The target is a DUF5615 domain-containing protein from the Bacteroidota/Chlorobiota group.

Target sequence (residues unprefixed): MNWLVDAQLPPHLCKWLKIKGDYCIHVSELPSGIQLPDETLWQYAKKENLIIISKDRDFFDFSILRGSPPQILYINVGNCSNDRLLKIMNHVWKETIKAFAAGNSLVIITQSGIQKF

Starting antibody Fv (heavy chain H:, light chain L:, each numbered sequentially): VH: DVQLQESGPSLVKPSQTLSLTCSVTGDSTSVFAWSWIRKFPGNRLEYMGYVQVLDGTKYNPSLKSRISITRDTSKNQYYLDLNSVTTEDTATYYCANNNLDYWGQGTLVTVSA VL: DIVLTQSPATLSVTPGNSVSLSCRASQSIEKYLHWYQQKSHESPRLLIKAASERFSGIPSRFSGSGSGTDFTLSINSVETEDFGMYFCQQVYSKLPTFGGGTKLEIK

Folding the sequences together gives this model.
């Protein structure tokens, strides 16, 4: 799977995804990336067939109004350390990738698990 | 396929609260937000807002302090409350899913003394 | 708010002829425009997503084009079942807005 990791998430998450064999780009790796508007990132992800990983409600709101593509992984775990985030993601990752492979447009990661739509 | 159905009063007096229910049936596994839209006399459509699966809301700023959209997942029902209505709130009210793929049949609400 | 202006307000056509309906946005909305049909006593029905993408089950006589501020819904060889109201909607901003509609009626 191919991922775009939003600026509010650590670049370390992209390394974690690459170790799993996936393509990943963090927004900071794009030209002017951190300064790019959410609309530009949405269009880039749609064009390049990337799944957006974000804590940003704006991408969730776009998914509600526009639908997929792009598919959205919305991180809703509250404030936590990078280590805690990775533990949560490891726990749910197999189910998460199965959902996107099955065509789900949105997956939400919470402290208690995932919801898929 | 998901089905949505609006219910509630057809007549509300000015200054009262308009309260409507959207009942959702069928396959709702892909539904993660529930929107309210209204159609005024003269065919003007207005997007009112939504509630989403994490209870987050987004409201049309023109309605800001008057509107509340809530849900009861145990009943699979979604609610619109519009406070302090005037005759200008007379419209047909629709509920719809995310992306507005599926709409209810609509319910006409008249605001009249 | 992003204002969508639809023209004409009413369009009279003989079945079998082709028509084009216009939607103009007050600012660029890229391709984030949807088209809906609403027949008498029915709910709105999604026709076209993202300016040009036909929704599932929509006949190929419906097509959409445009980007930026100027958008067109085209109906090749209008059928009697096509008469009714047509609305455009932008989903560029976080507050969707609708156009005022075009009524398609028999000439």
């Amino acid at each position: 799977m191919n991922w775009l990791v939003d600026a509010q998430l650590p670049p370390h998450l992209c390394k974690w995804l690459k170790i799993k064999g996936d393509y990943c780009i963090h927004v900071s790796e794009l030209p002017s990336g951190i300064q790019l508007p959410d609309e530009t990132l949405w269009q880039y992800a749609k064009k390049e067939n990337l799944i957006i990983i974000s804590k940003d409600r704006d991408f969730f709101d776009f998914s509600i109004l526009r639908g997929s593509p792009p598919q959205i992984l919305y991180i809703n775990v509250g404030n936590c350390s990078n280590d805690r985030l990775l533990k949560i993601m490891n726990h749910v990752w197999k189910e998460t990738i199965k959902a996107f492979a099955a065509g789900n447009s949105l997956v939400i990661i919470t402290q208690s698990g995932i919801q898929k739509f | 396929d998901v089905q949505l159905q609006e219910s509630g009063p057809s007549l509300v007096k000015p200054s009262q609260t308009l309260s409507l229910t959207c009942s959702v049936t069928g396959d709702s596994t892909s539904v993660f937000a529930w929107s309210w839209i209204r159609k005024f006399p003269g065919n003007r459509l207005e997007y009112m807002g939504y509630v989403q699966v994490l209870d987050g809301t987004k409201y049309n700023p023109s309605l800001k302090s008057r509107i509340s959209i809530t849900r009861d997942t145990s009943k699979n029902q979604y609610y619109l409350d519009l406070n302090s209505v005037t005759t200008e709130d007379t419209a047909t009210y629709y509920c719809a899913n995310n992306n507005l793929d599926y709409w209810g049949q609509g319910t006409l609400v008249t605001v009249s003394a | 708010d992003i204002v969508l202006t639809q023209s004409p307000a009413t369009l009279s056509v003989t079945p079998g002829n082709s028509v084009s309906l216009s939607c103009r946005a007050s600012q660029s909305i890229e391709k984030y425009l949807h088209w809906y049909q609403q027949k008498s006593h029915e709910s709105p029905r999604l026709l076209i997503k993202a300016a040009s993408e036909r929704f599932s089950g929509i006949p190929s006589r419906f097509s959409g084009s445009g980007s930026g501020t100027d958008f067109t819904l085209s109906i090749n060889s209008v059928e009697t079942e096509d008469f009714g109201m047509y609305f455009c909607q932008q989903v560029y901003s976080k507050l969707p807005t609708f156009g005022g509609g075009t009524k398609l009626e028999i000439k």

All structures and binding effects here are computed; none are measured.

## Design 1

True or false: with N to R at position H:99 and K to L at position L:94, predicted binding matches the starting design's? False; it is worse.

H:N99, in CDR-H3, hydrogen-bonds to the backbone of I64 and G67, whereas arginine bonds to that of S63. In CDR-L3, leucine trades a salt bridge with D58 for packing against D61 and F62. Either mutation could be responsible. The start remains the working design.

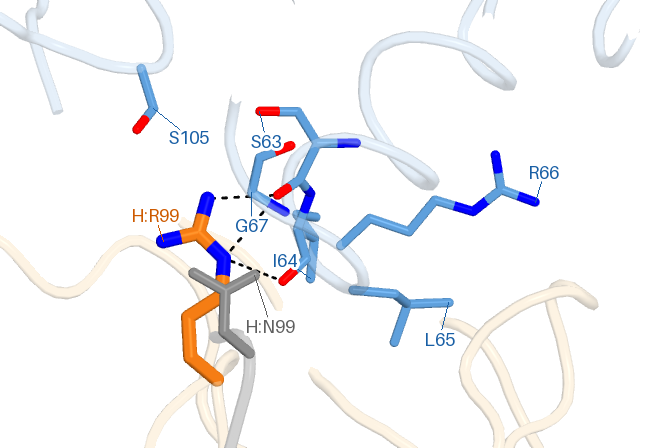
N to R at position H:99 near S63, I64 and G67, with the old side chain gray, the new orange and target residues blue. These views use one predicted model apiece and draw its polar contacts as dashes; the discussion ignores those that don't recur across predictions.

## Design 2

If we mutate V to L at position H:31 and Y to N at position H:50, do we lose predicted affinity? Yes, it falls sharply.

Either residue at H:31 only grazes F117. H:Y50, in CDR-H2, hydrogen-bonds to D61 and packs against I64, while asparagine holds no lasting contact, probably because it is too short.

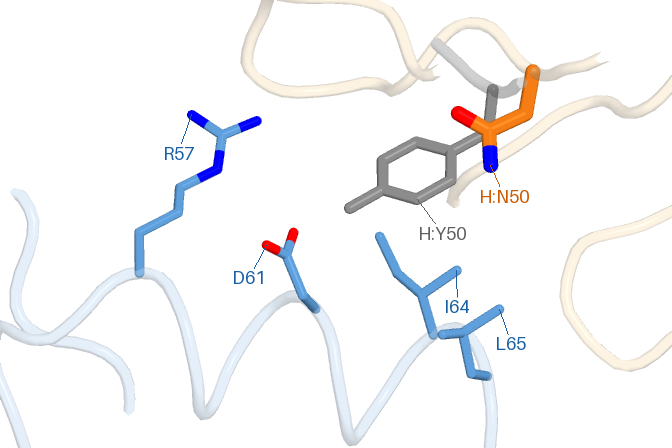
Y to N at position H:50, near D61 and I64.

## Design 3

Suppose we had F to M at position H:32 and V to E at position L:91. Would the antibody be a poorer binder? Yes, it is predicted to be.

In CDR-H1, methionine keeps phenylalanine's contacts with I64, L106 and F117 but misses F60 and S63. Glutamate gives up L:V91's packing and backbone hydrogen bond with R66, and lies against L65, plausibly a poor neighbor for a charge.

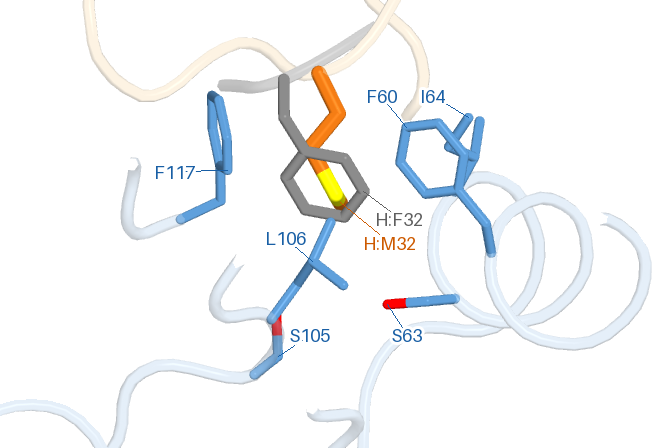
F to M at position H:32, near F60, I64, L106 and F117.

## Design 4

True or false: N to Y at position H:99 with Y to F at position L:92 leaves predicted binding about equal? True; the working design stays.

H:Y99 replaces hydrogen bonds to I64 and G67 with packing against them. L:F92 keeps both the E39 contact and the backbone hydrogen bond to R66, so the old hydroxyl seems dispensable.

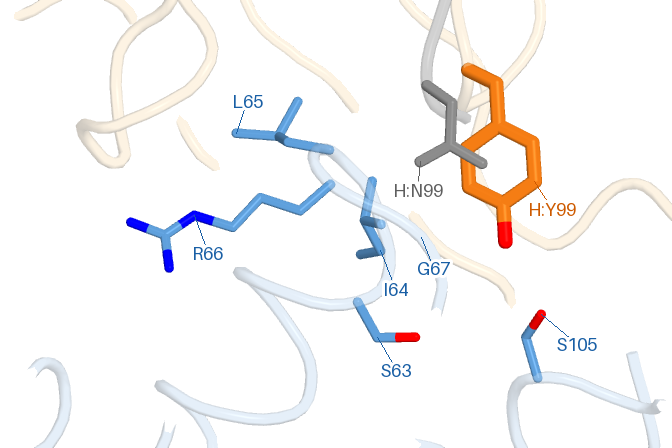
N to Y at position H:99, near I64 and G67.

## Design 5

If we mutate Q to Y at position H:52 and K to S at position L:49, does predicted affinity fall? Yes, steeply.

H:Q52 packs against F60 and I64, while the framework residue L:K49 only brushes R66 and S68. Tyrosine may crowd the interface, but the variant cannot be placed reliably on the target, so its contacts are unknown.

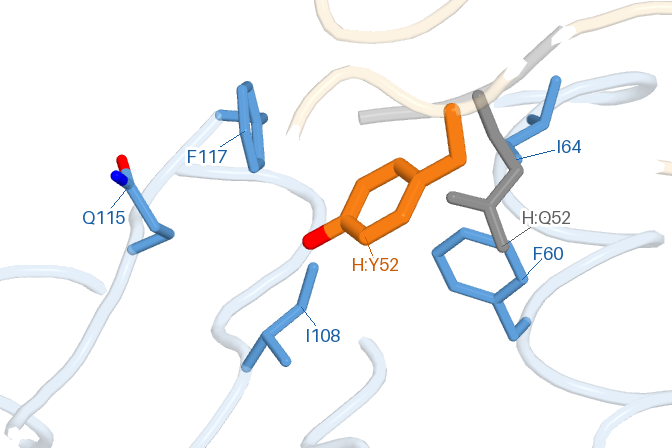
Q to Y at position H:52, near F60 and I64.

## Design 6

Suppose we had L to F at position H:54 and T to V at position H:57. Would binding be poorer? Yes, in the prediction.

H:L54 nestles among F60, Y74, N76 and I108. Phenylalanine retains only I108, suggesting that shape matters as well as hydrophobicity. Valine also loses H:T57's backbone hydrogen bond to R57.

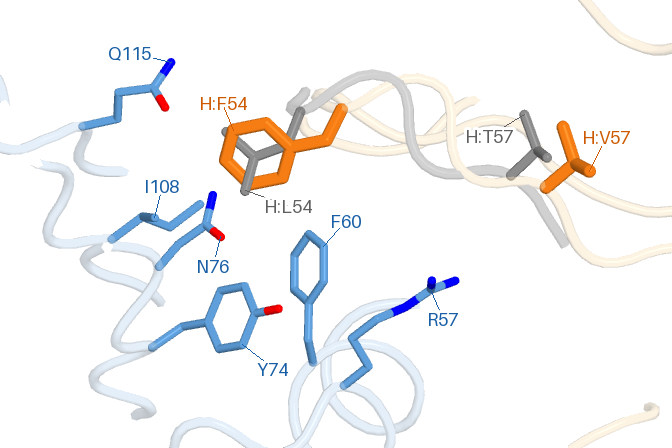
L to F at position H:54 and T to V at position H:57, near R57, F60, Y74 and I108.

## Design 7

True or false: with T to S at position H:29 and N to R at position H:99, predicted binding is about unchanged? True; neither is carried forward.

Serine, like threonine, skims K116 and F117. Arginine loses asparagine's hydrogen bonds but packs against G67 and bonds to S105. It appears tolerated, which casts suspicion on the leucine in design 1.

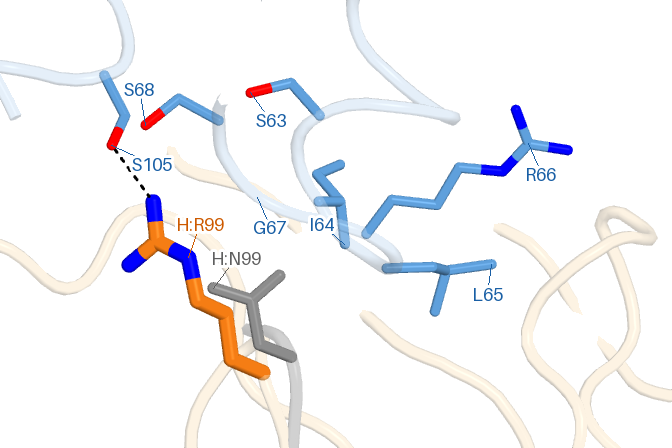
N to R at position H:99, near G67 and S105.

## Design 8

If we mutate Y to K at position L:92 and K to F at position L:94, do we lose predicted affinity? No, we gain it, and this becomes the working design.

L:K92 preserves tyrosine's contacts with E39 and R66, and its charge may suit the acidic E39. L:F94 exchanges the D58 salt bridge for hydrophobic packing against L65, so that bridge is not essential. Elsewhere, H:K58 gains a salt bridge with D61. The mutations' separate shares are unknown.

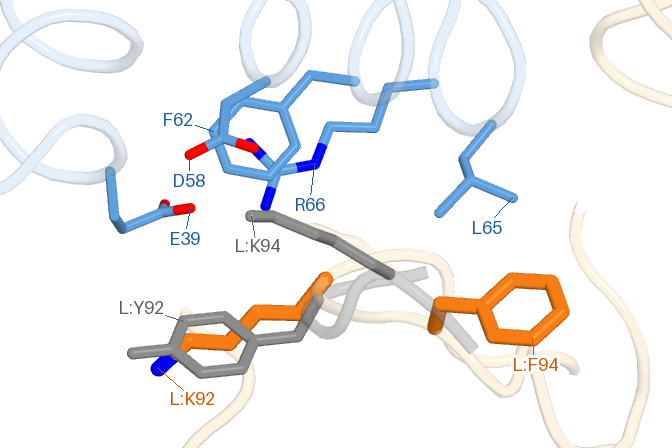
Y to K at position L:92 and K to F at position L:94, near E39, D58, L65 and R66.

## Design 9

Suppose we had Q to I at position H:52 and K to M at position H:58. Would this be a poorer binder? Yes, a far poorer one by prediction.

Isoleucine puts a branched, nonpolar side chain where glutamine meets F60 and I64, and methionine cannot form lysine's salt bridge with D61. Either might hurt, but no dependable bound arrangement emerges to show how.

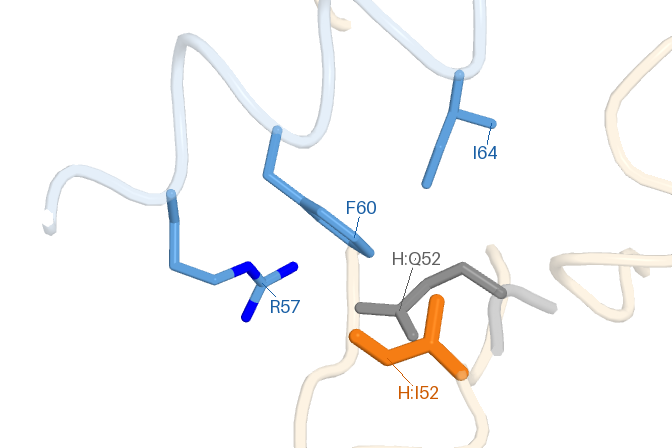
Q to I at position H:52, near R57, F60 and I64.

## Design 10

True or false: Y to N at position H:50 with K to L at position L:92 leaves predicted binding about equal? False; it is much worse.

Tyrosine's hold on D61 and I64 is removed, along with the positive charge beside E39. The variant's placement is uncertain, but the mutation shared with design 2 points toward H:50.

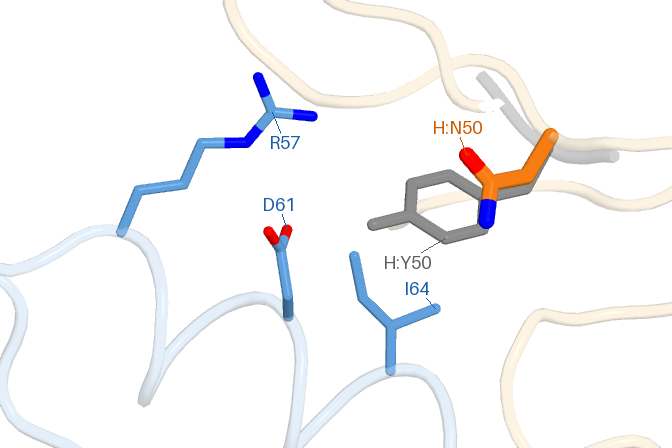
Y to N at position H:50, near D61 and I64, with the variant overlaid on the earlier design's pose.

## Design 11

If we mutate F to P at position H:32 and N to R at position H:99, does predicted affinity fall? No, it rises, and both join the working design.

Of phenylalanine's broad contacts, proline keeps only F117. Arginine gives up asparagine's hydrogen bonds and merely brushes the target around G67. H:N98 gains a hydrogen bond to the I64 backbone and L:Y32 one to K46, but other bonds vanish. The contacts do not explain the gain; proline might stiffen CDR-H1 favorably.

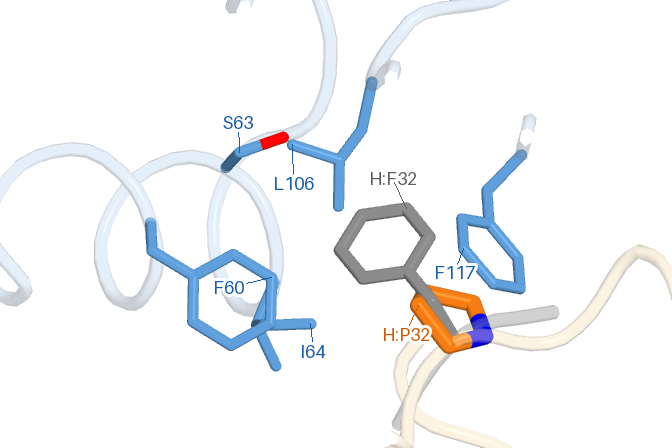
F to P at position H:32, near F60, I64 and F117.

## Design 12

Suppose we had Q to D at position H:52 and E to Y at position L:30. Would this be a poorer binder? No, it is predicted to be better, and becomes the working design.

Aspartate keeps the F60 contact and adds a salt bridge with R57, despite the like charge of nearby D61. In CDR-L1, tyrosine replaces a glutamate that hydrogen-bonds to Q43 but sits close to the acidic E39, and it packs against both. The new bridge and the relieved repulsion may each help.

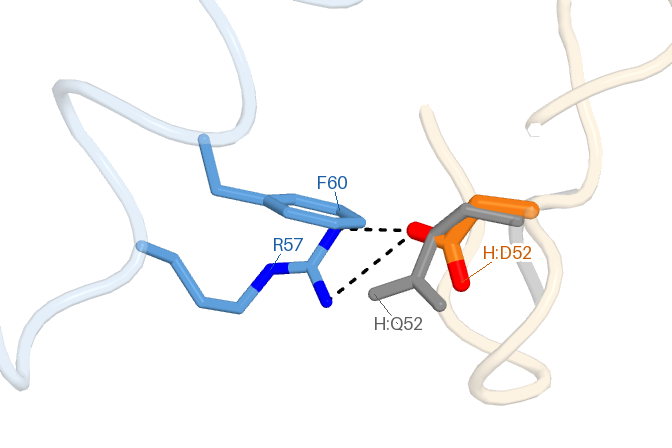
Q to D at position H:52, near R57 and F60.

## Design 13

True or false: with Y to V at position H:50 and D to Q at position H:52, predicted binding stays about level? False; it is worse.

Valine loses tyrosine's contacts with D61 and I64. Glutamine still touches F60, but the salt bridge with R57 becomes a neutral hydrogen bond. Both changes plausibly loosen CDR-H2's grip.

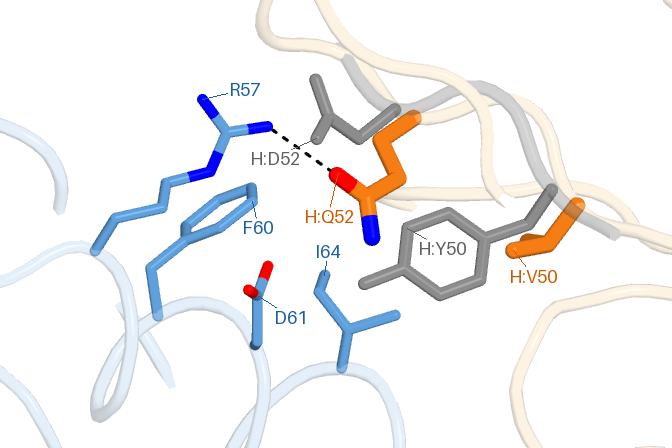
Y to V at position H:50 and D to Q at position H:52, near R57, F60, D61 and I64.

## Design 14

If we mutate S to V at position H:30 and N to Y at position H:98, do we lose predicted affinity? Yes, a great deal.

Either residue at H:30 scarcely meets F117. H:Y98 packs against I64 but lacks asparagine's hydrogen bond to its backbone, so a compact polar residue probably fits better.

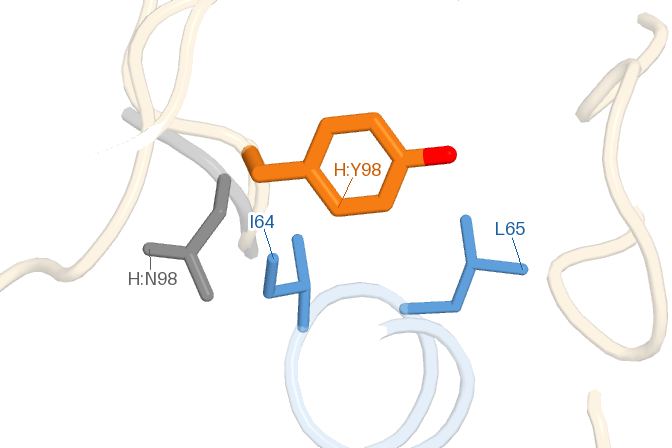
N to Y at position H:98, near I64 and L65.

## Design 15

Suppose we had D to Y at position H:52 and V to L at position L:91. Would binding be poorer? Yes, far poorer in the model.

Tyrosine touches F60 but loses the R57 salt bridge, and H:L54 loses F60 and Y74. As in design 5, the ring may crowd the site. Leucine gains a backbone hydrogen bond to R66, which valine only grazes, without rescuing the design.

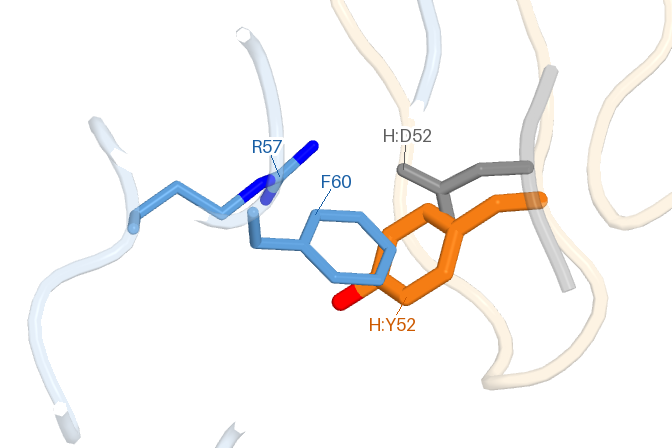
D to Y at position H:52, near R57 and F60.

## Design 16

True or false: L to N at position H:54 with Y to R at position L:32 leaves predicted binding about equal? False; it is much worse.

Asparagine trades leucine's packing against F60, Y74 and I108 for a hydrogen bond to Q115. Arginine loses tyrosine's hydrogen bonds to W42 and Q43 and forms a salt bridge with E39, but lies near the positive K46 and R66. Lost packing and repulsion may both contribute.

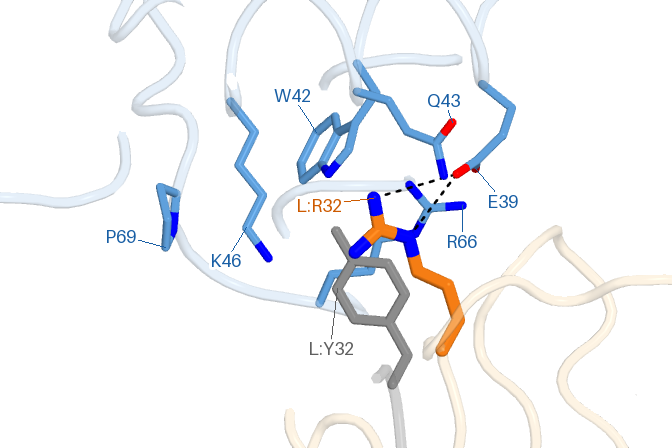
Y to R at position L:32, near E39, W42, Q43, K46 and R66.

## What this target wants

Design 12 is best overall, with a confidently modelled interface and far better predicted binding than the start. It carries H:P32, H:D52, H:R99, L:Y30, L:K92 and L:F94.

Final sequence: VH: DVQLQESGPSLVKPSQTLSLTCSVTGDSTSVPAWSWIRKFPGNRLEYMGYVDVLDGTKYNPSLKSRISITRDTSKNQYYLDLNSVTTEDTATYYCANNRLDYWGQGTLVTVSA VL: DIVLTQSPATLSVTPGNSVSLSCRASQSIYKYLHWYQQKSHESPRLLIKAASERFSGIPSRFSGSGSGTDFTLSINSVETEDFGMYFCQQVKSFLPTFGGGTKLEIK

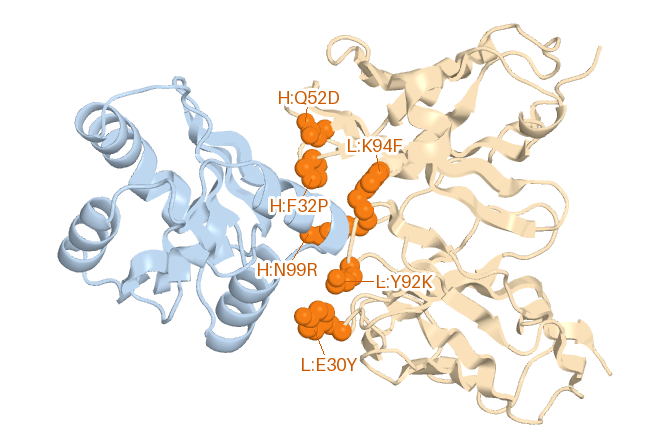
The final complex, with the target pale blue, the binder pale orange and mutated side chains as orange spheres.

Mutations came in pairs, so individual preferences are inferences. Along the target's R57–R66 helix, the predictions favor tyrosine at H:50 for D61 and I64, aspartate at H:52 for R57, lysine at H:58 for D61, and asparagine at H:98 for the I64 backbone. On the neighboring hydrophobic surface, they favor leucine at H:54 against F60, Y74 and I108, with H:P32 and H:V53 against F117.

Around E39, W42 and Q43, they favor tyrosines at L:30 and L:32. L:K92 holds R66 through its backbone, and L:P96 covers L65. H:99 appears tolerant.

The predictions disfavor shortening H:Y50, bulky or nonpolar residues at H:52, a ring at H:98, phenylalanine or asparagine at H:54, and like charges facing E39 or K46 and R66.